# Side-chain swaps in a minibinder for a TetR-type protein

The target is an HTH tetR-type domain-containing protein from the Terrabacteria group: MLVEPGPATAAPGSPPEAAPRRRRGRPNALDRQQVVDAATAIANEDGLDRLSFRALGARLGVAPMTVHRTIGGLDDLHAELVRRTVDEFTATFVWPDEWHEVVRTFATTFRDLMRTHPLVLESHSQRAPLASTESDAVVAEVVGALRRAGLSDEEAMYAFFVVYDFVVGHAGVQVGRGDAPAGRPERHALVGEVLGEHSYDVRFALGLDILIAGIEARASA

The starting minibinder has 64 residues: SEALRRRKAELAPEIHIDVYYLNYLYAKAEARGSTPGNRRKRARMKRQLRERIDEYAEVRARLS

Predicted starting complex, target first:
């Protein structure tokens, strides 16, 4: 009785047509895709912490409340941005047949994605463990590969998260330490030499080798 | 075939949800103790996940 089901009436009425700034039609109407695209640009250019309704409104040429009405909450927007970014990044992948190569493809791809897309790294490291749900194919391929390696259903699930956590943790450390050091020169020069000379790519490759060997040993037991 | 690709695409989100929901059930049991209800639900989810992963693997093999 309080419910008005009607035809799918989703949005409030469009803003009145005002004199357009330089365009025709309905210059104040937004769709969700326009907001998502602008948000992606802001997040990649300035960082996720710069994303706000005010920043989106400024970039889109509309009031912040118009953005809010179009997209809802910022948390939902963040999740959608991460999912779309991951989907776009993985859309052209041809997954290998061998289980250990699937794991390497996942790990190296996600590390590269997180290094180049701060919103993905922040979402996976800070907000919630479900950001990886942004790519259904990735989860299915990697868990399936771990099952083909010989792990039980439960072990395959946990091994997926073990690899996932390694990638997120490694990327977080690398991104967090990639900028120049400060402080006393001799102390920081030594630390910078050790950390910057050889370590992130070498440590990632070795860590992944260790994980894959451990998975193989466990599947053989 | 187009039907196999569509089925693979349909299974992927279901597997994704199963993995994360099962992980949630394990985390809940760890934090609050394992109840008989939680144990039964985990058992159902493990069977469902196995069936879906097995079908996904079969479809994947036929497409390659």
């Amino acid at each position: 009785m309080l419910v008005e089901p009607g035809p799918a009436t989703a949005a409030p009425g469009s803003p009145p047509e005002a004199a357009p700034r330089r365009r025709r039609g309905r210059p104040n109407a937004l769709d969700r895709q326009q907001v998502v695209d602008a948000a992606t640009a802001i997040a990649n250019e300035d960082g996720l912490d710069r994303l706000s309704f005010r920043a989106l409104g400024a970039r889109l040429g509309v009031a912040p409340m118009t953005v809010h009405r179009t997209i809802g909450g910022l948390d939902d927007l963040h999740a959608e941005l991460v999912r779309r970014t991951v989907d776009e990044f993985t859309a052209t992948f041809v997954w290998p047949d061998e289980w250990h190569e699937v794991v390497r493809t996942f790990a190296t791809t996600f590390r590269d994605l997180m290094r180049t897309h701060p919103l993905v790294l922040e979402s996976h490291s800070q907000r919630a463990p479900l950001a990886s749900t942004e790519s259904d194919a990735v989860v299915a391929e990697v868990v399936g590969a771990l099952r083909r390696a010989g792990l039980s259903d439960e072990e395959a699930m946990y091994a997926f998260f073990v690899v996932y956590d390694f990638v997120v943790g490694h990327a977080g450390v690398q991104v967090g330490r990639g900028d120049a050091p400060a402080g006393r020169p001799e102390r920081h020069a030594l630390v910078g030499e050790v950390l910057g000379e050889h370590s992130y790519d070498v440590r990632f490759a070795l860590g992944l080798d260790i994980l894959i060997a451990g998975i193989e040993a466990r599947a053989s037991a | 075939s187009e039907a196999l690709r569509r089925r693979k695409a349909e299974l992927a989100p279901e597997i994704h949800i199963d993995v994360y929901y099962l992980n949630y059930l394990y985390a809940k049991a760890e934090a609050r103790g394992s109840t008989p209800g939680n144990r039964r639900k985990r058992a159902r989810m493990k069977r469902q996940l196995r069936e879906r992963i097995d079908e996904y693997a079969e479809v994947r093999a036929r497409l390659s």

The site is mostly helical. Binder helix 1 lies along the target's nonpolar Val139, Ala140, Met157 and Phe161 and reaches Asp136. Helix 2 forms salt bridges with target residues including Glu141, Arg147 and Asp153. Below, residues numbered up to 64 are the binder's, and higher numbers are the target's.

All structures and binding effects here are computed, not measured. Each variant is built on the current lead, the best design so far, and compared with it.

## 1. Asn23→His and Met45→Thr

Q: Does the variant with Asn23→His and Met45→Thr lose affinity?

A: No, it gains predicted affinity and becomes the current lead. Asn23 touches only Phe161, whereas the histidine ring also reaches Met157 and Tyr158. Position 45 makes no lasting contact either way, so His23 is the likelier cause, though it is not tested alone.

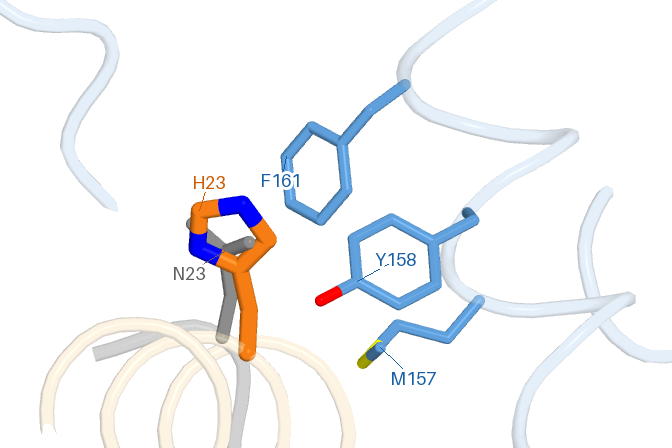
Asn23→His near Met157, Tyr158 and Phe161, with the old side chain gray, the new one orange and target residues blue. These views use one predicted model apiece and draw its polar contacts as dashes; a bond that most other predictions lack is treated as absent in the text.

## 2. Pro13→His and His16→Met

Q: What is the verdict on Pro13→His with His16→Met?

A: Unfavourable; predicted binding falls sharply. His13 adds a hydrogen bond to Asp136, but Met16 gives up the one His16 makes there, along with contacts to Ala131 and Glu134. Methionine probably serves this acidic spot poorly.

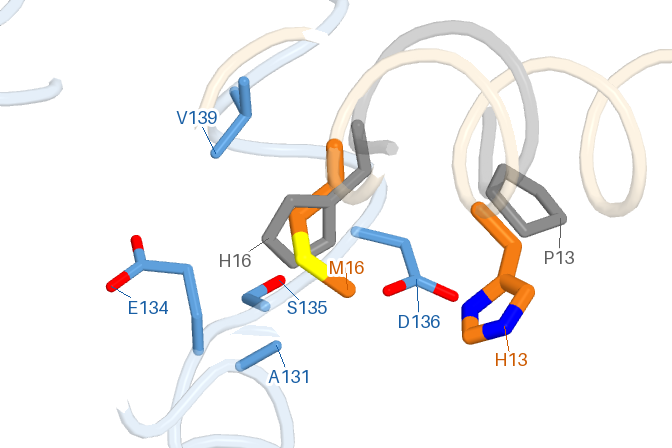
Pro13→His and His16→Met near target Ala131, Glu134, Asp136 and Val139.

## 3. Lys8→Arg and His23→Ile

Q: Do Lys8→Arg and His23→Ile improve on the current lead?

A: No, modelled binding declines. Arg8 loses lysine's salt bridge to Glu141 despite keeping the charge, and Ile23 misses Tyr158. Nearby Val19 also trades its usual partners for Met157. Either swap could be responsible.

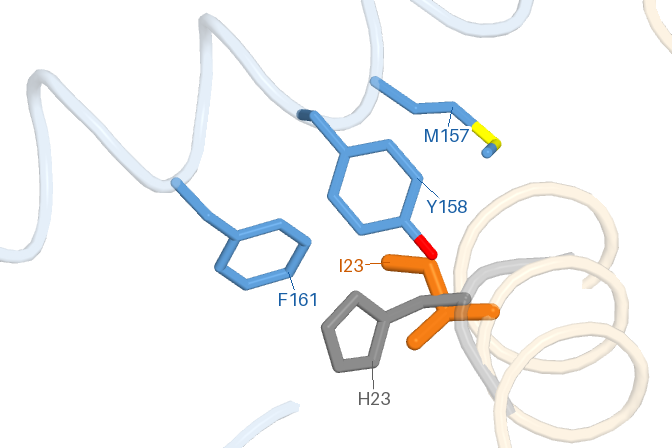
His23→Ile beside target Met157, Tyr158 and Phe161.

## 4. His23→Gln and Lys46→Glu

Q: Do His23→Gln and Lys46→Glu cost us anything?

A: Yes, much predicted binding is lost, and the binder cannot be placed reliably. Glutamine removes the ring beside Phe161, and Glu46 may repel Asp153, but both ideas rest on the current lead's structure.

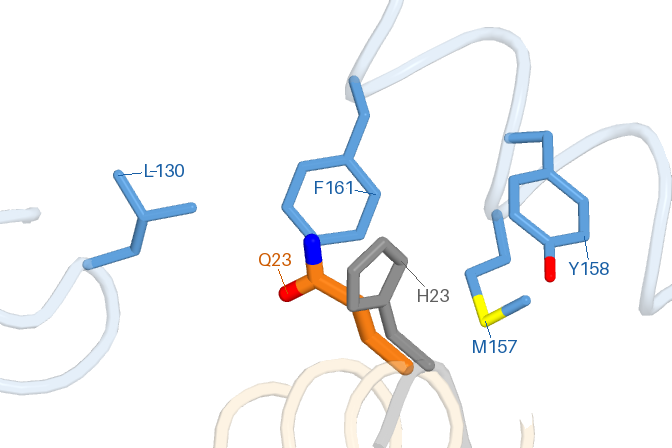
His23→Gln with target Leu130, Met157, Tyr158 and Phe161.

## 5. Ile15→Phe and His23→Ile

Q: Does pairing Ile15→Phe with His23→Ile lose affinity?

A: Yes, computed affinity drops steeply, and no trustworthy complex emerges. Ile15 normally rests against Ala140, where a phenyl ring may not fit. Ile23 could add to the loss.

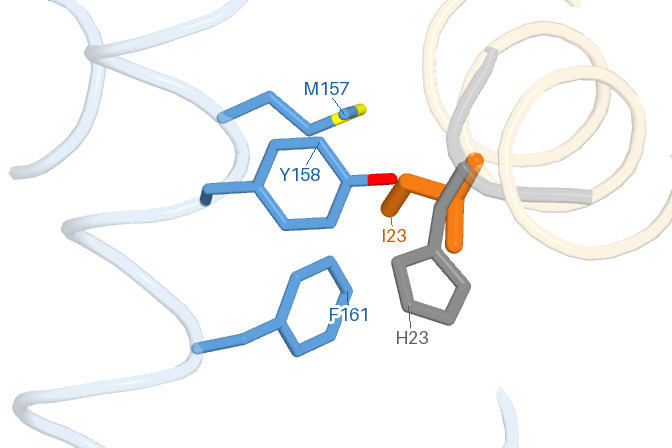
His23→Ile overlaid on the earlier pose, near target Met157, Tyr158 and Phe161.

## 6. Pro13→Asn and His23→Leu

Q: How would you judge Pro13→Asn with His23→Leu?

A: Unfavourable; expected binding goes down. Asn13 gains a hydrogen bond to Asp136, and Leu23 keeps histidine's partners. Apart from Val19 shifting from Val139 to Met157, the contacts offer little explanation.

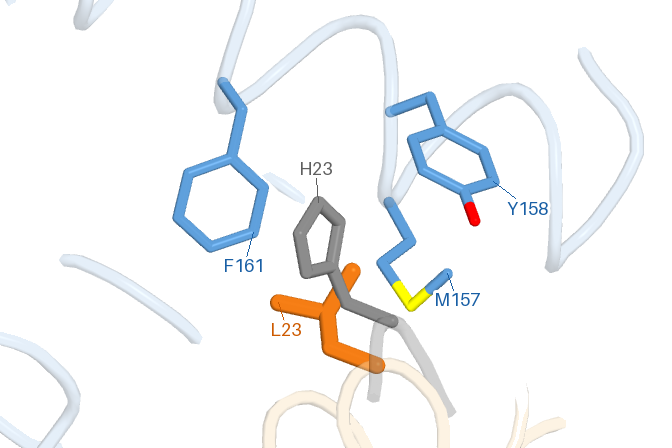
His23→Leu beside target Met157, Tyr158 and Phe161.

## 7. Tyr20→Gly and His23→Leu

Q: Does the version with Tyr20→Gly and His23→Leu bind better?

A: No, predicted binding declines greatly. Tyr20 covers Leu130, Ala131 and Phe161, and glycine holds none of them. Variant 6 also carries Leu23 and suffers less, which suggests that the tyrosine ring matters.

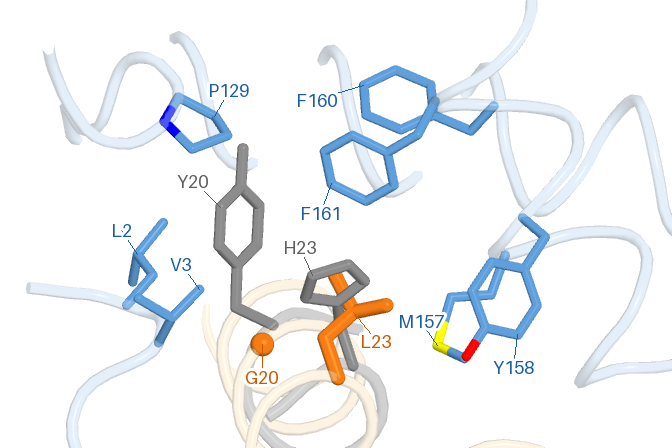
Tyr20→Gly and His23→Leu near target Pro129, Met157, Phe160 and Phe161.

## 8. Leu22→Tyr and Ser64→Met

Q: Is there a cost to Leu22→Tyr with Ser64→Met?

A: No cost; modelled binding roughly holds, and the current lead stays. Tyr22 hydrogen-bonds to Glu154 and the terminal Met64 meets Asp97, but Tyr26 loses Glu154 and Met157. The gains and losses may cancel.

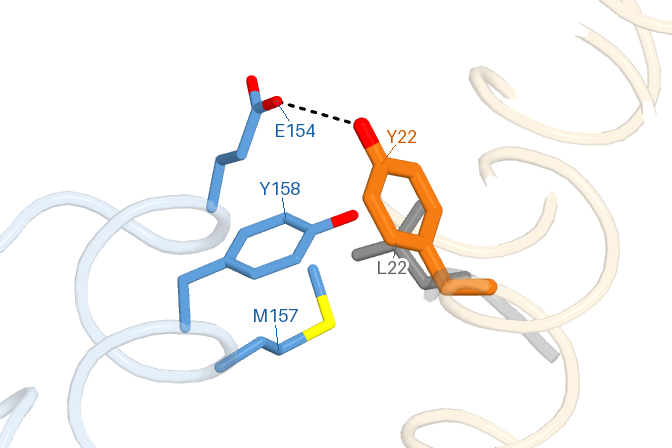
Leu22→Tyr with target Glu154, Met157 and Tyr158.

## 9. His23→Ala and Arg50→Gln

Q: Do His23→Ala and Arg50→Gln reduce affinity?

A: Yes, predicted affinity is lost. Ala23 falls short of Tyr158, and neutral Gln50 cannot keep arginine's salt bridge to Asp153. Both plausibly contribute.

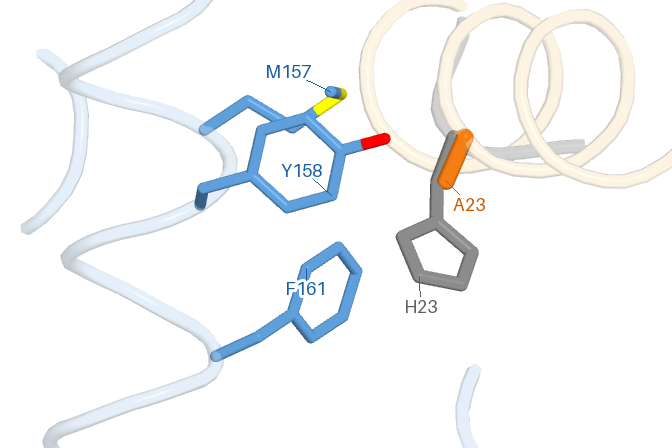
His23→Ala beside target Met157, Tyr158 and Phe161.

## 10. Ala12→Gly and Leu22→Phe

Q: What verdict do Ala12→Gly and Leu22→Phe receive?

A: Unfavourable; computed binding goes down. Phe22 keeps Met157 and adds Glu154, but Gly12 only grazes Asp136, and His16 slips from Ala131 and Glu134. Glycine may loosen helix 1, although the swaps are not separated.

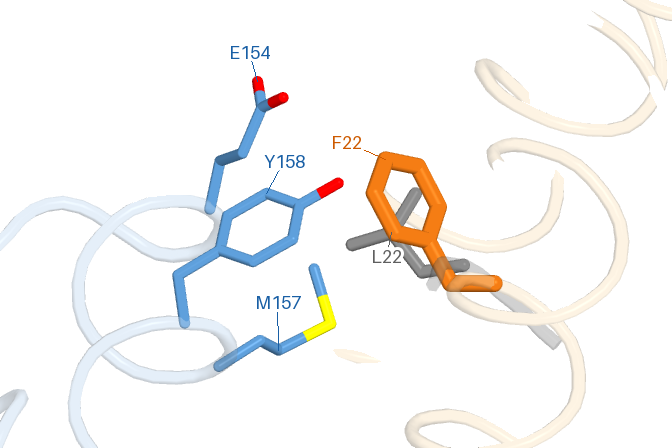
Leu22→Phe with target Glu154, Met157 and Tyr158.

## 11. Tyr26→Ala and Arg60→Asn

Q: Does binding improve with Tyr26→Ala and Arg60→Asn?

A: No, it is predicted to decline steeply. Ala26 touches Tyr158 but forfeits tyrosine's hydrogen bond to Glu154. Asn60 loses the Glu141 salt bridge and the hydrogen bond to Pro96's backbone. A new Lys46 bridge to Glu154 apparently cannot compensate.

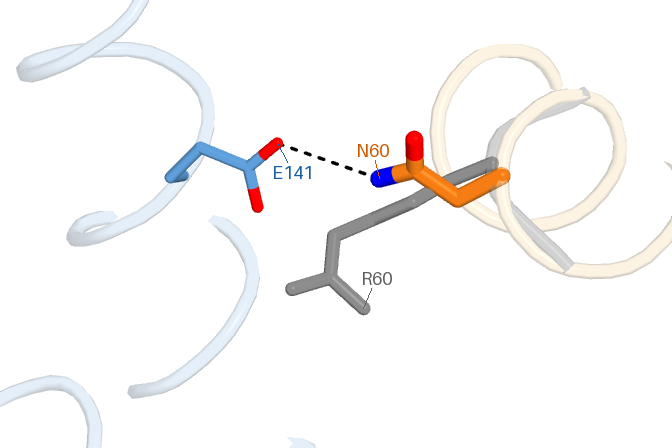
Arg60→Asn near target Glu141, with the old binder overlaid on the new pose.

## 12. Ile15→Val and His23→Tyr

Q: Do Ile15→Val and His23→Tyr cost any binding?

A: Yes, modelled binding weakens. Val15 still meets Ala140, with a smaller side chain, while Tyr23 keeps Tyr158 and Phe161 but loses Met157. Either could loosen the fit.

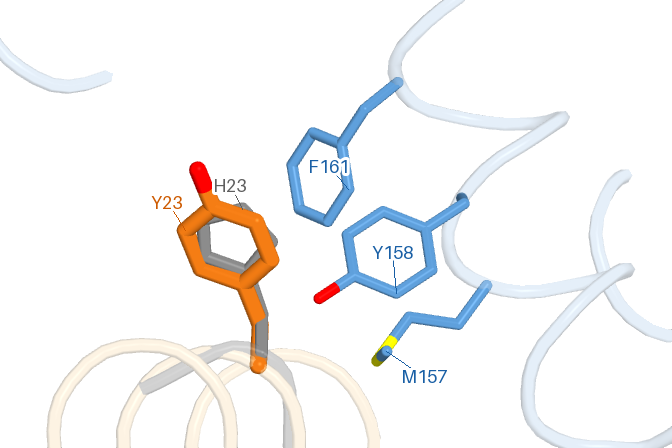
His23→Tyr beside target Met157, Tyr158 and Phe161.

## 13. Ile15→Trp

Q: Does the Ile15→Trp variant lose affinity?

A: Yes, the predicted loss is large, leaving no dependable binding arrangement. This swap stands alone, so it is the cause. The space against Ala140 probably cannot hold a bulky ring, in keeping with variant 5.

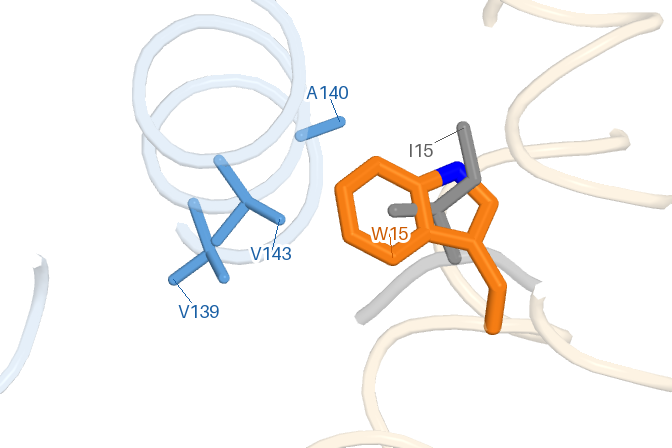
Ile15→Trp near target Val139, Ala140 and Val143.

## 14. Val19→Gly and Tyr20→Val

Q: How do Val19→Gly and Tyr20→Val rate?

A: Very unfavourable; computed binding plunges, and the binder's placement is uncertain. In the current lead, these neighbours share Phe161, and Val19 also covers Val139 and Val143. Shrinking both likely hollows out the interface's nonpolar centre.

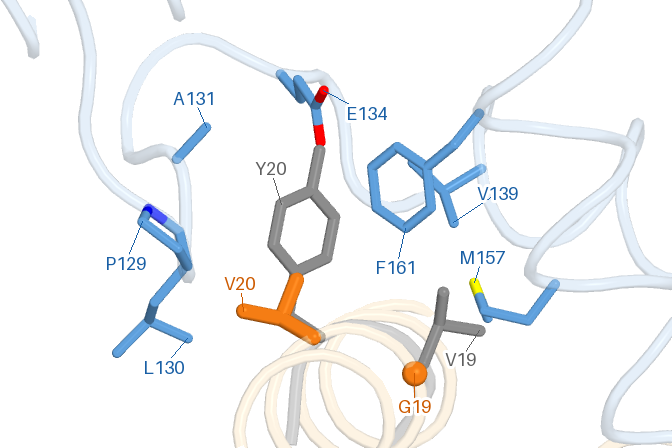
Val19→Gly and Tyr20→Val near target Leu130, Ala131, Val139 and Phe161.

## 15. Ile15→Gly and Tyr56→Phe

Q: Do Ile15→Gly and Tyr56→Phe improve binding?

A: No, expected binding is far weaker, with no reliable complex to inspect. Both original residues lie against Ala140. Glycine removes a side chain there, and phenylalanine lacks the hydroxyl for bonding to Glu141, so both may hurt.

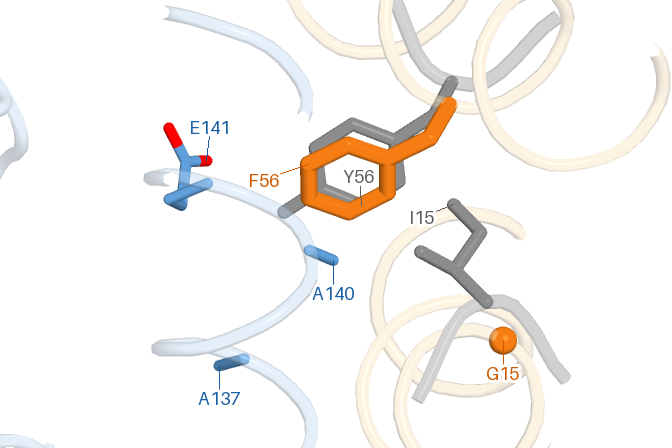
Ile15→Gly and Tyr56→Phe overlaid on the earlier pose, near target Ala137, Ala140 and Glu141.

## 16. Pro13→His

Q: Does Pro13→His alone cost us anything?

A: No, it gains predicted binding and joins the current lead. His13 keeps proline's contact with Asp136 and adds a hydrogen bond; removing proline may also steady the helix. This points to Met16 as the problem in variant 2. Asn13 makes a similar bond in variant 6, where Leu23 may mask any benefit.

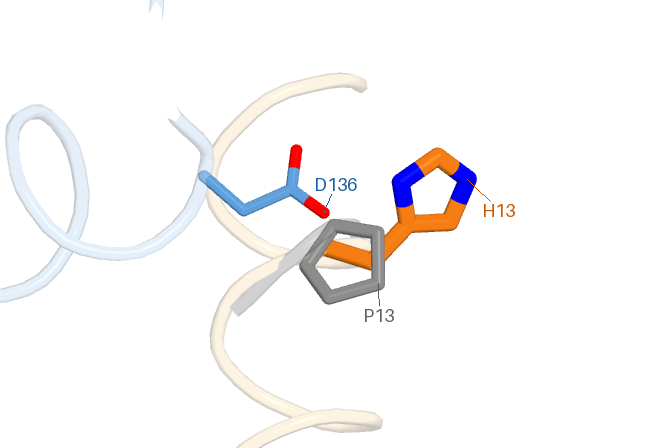
Pro13→His beside target Asp136.

## 17. His16→Met and His23→Ala

Q: Is affinity lost with His16→Met and His23→Ala?

A: Yes, modelled affinity falls heavily. Met16 loses hydrogen bonds to Asp136 and Ala131's backbone, plus contact with Glu134. Position 23 touches only Phe161 both before and after, so the contacts again implicate Met16, without clearing Ala23.

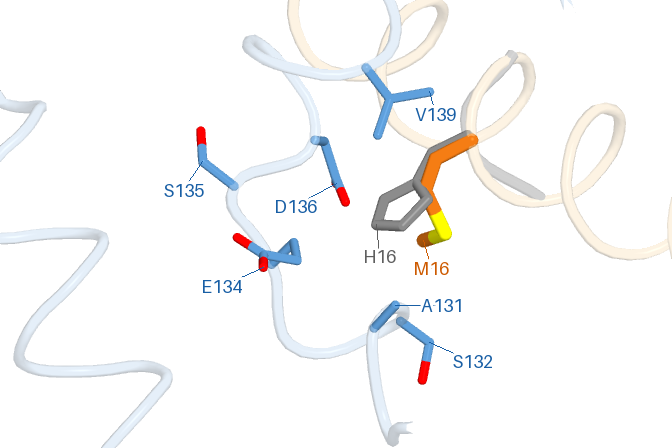
His16→Met near target Ala131, Glu134, Asp136 and Val139.

## 18. Lys46→Met and Ile53→Ala

Q: What is the verdict on Lys46→Met with Ile53→Ala?

A: Favourable; predicted binding goes up, and both swaps enter the current lead. Met46 settles against Asp153 and Glu154, which lysine only brushes, while Ala53 keeps the Arg147 contact with less bulk. Helix 2 may sit more snugly, but neither swap can be credited alone.

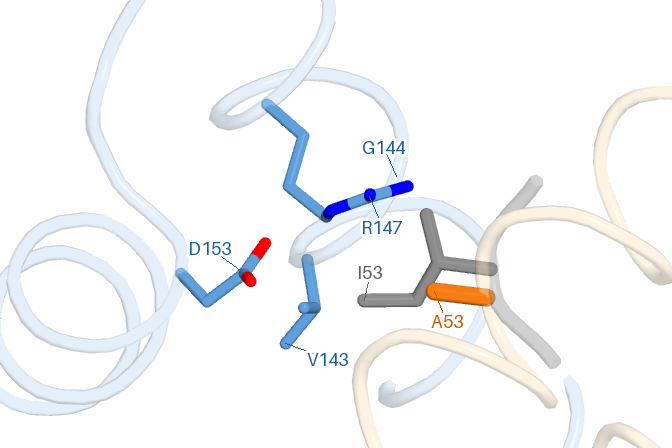
Ile53→Ala near target Val143, Gly144, Arg147 and Asp153.

## What this target wants

The best design overall is variant 18, carrying Pro13→His, Asn23→His, Met45→Thr, Lys46→Met and Ile53→Ala. It is predicted to bind far better than the start, with a confidently modelled interface.

Final sequence: SEALRRRKAELAHEIHIDVYYLHYLYAKAEARGSTPGNRRKRARTMRQLRERADEYAEVRARLS

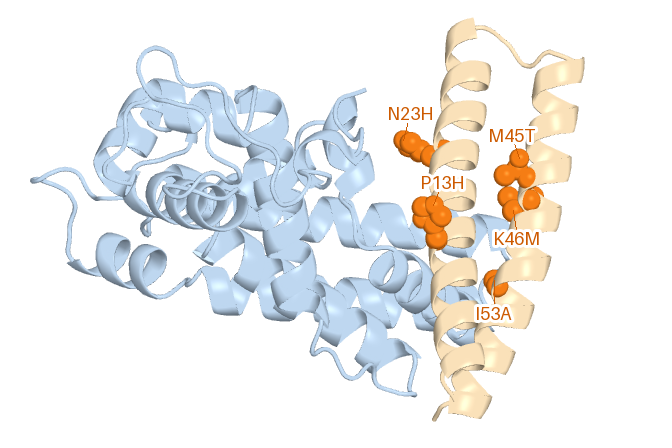
The final complex, with the target pale blue, the binder pale orange and side chains that differ from the start as orange spheres.

On helix 1, the predictions favour histidines at 13 and 16 to hydrogen-bond with Asp136, and a medium aliphatic residue, Ile15, against Ala140. Val19, Tyr20 and His23 gather around Phe161. Every variant replacing His23 fares worse, though always alongside a second swap. Leu22 and Tyr26 cover Met157, and position 22 appears to tolerate tyrosine.

On helix 2, they favour complementary charges: Arg50 facing Asp153, Arg60 facing Glu141 and Asp97, and the untested Asp54 facing Arg147. Tyr56 adds a hydrogen bond to Glu141, and Met46 and Ala53 do well together.

The predictions argue against large rings at 15, methionine at 16, glycine along helix 1's binding face, and shortening the arginines that reach the target's acidic residues.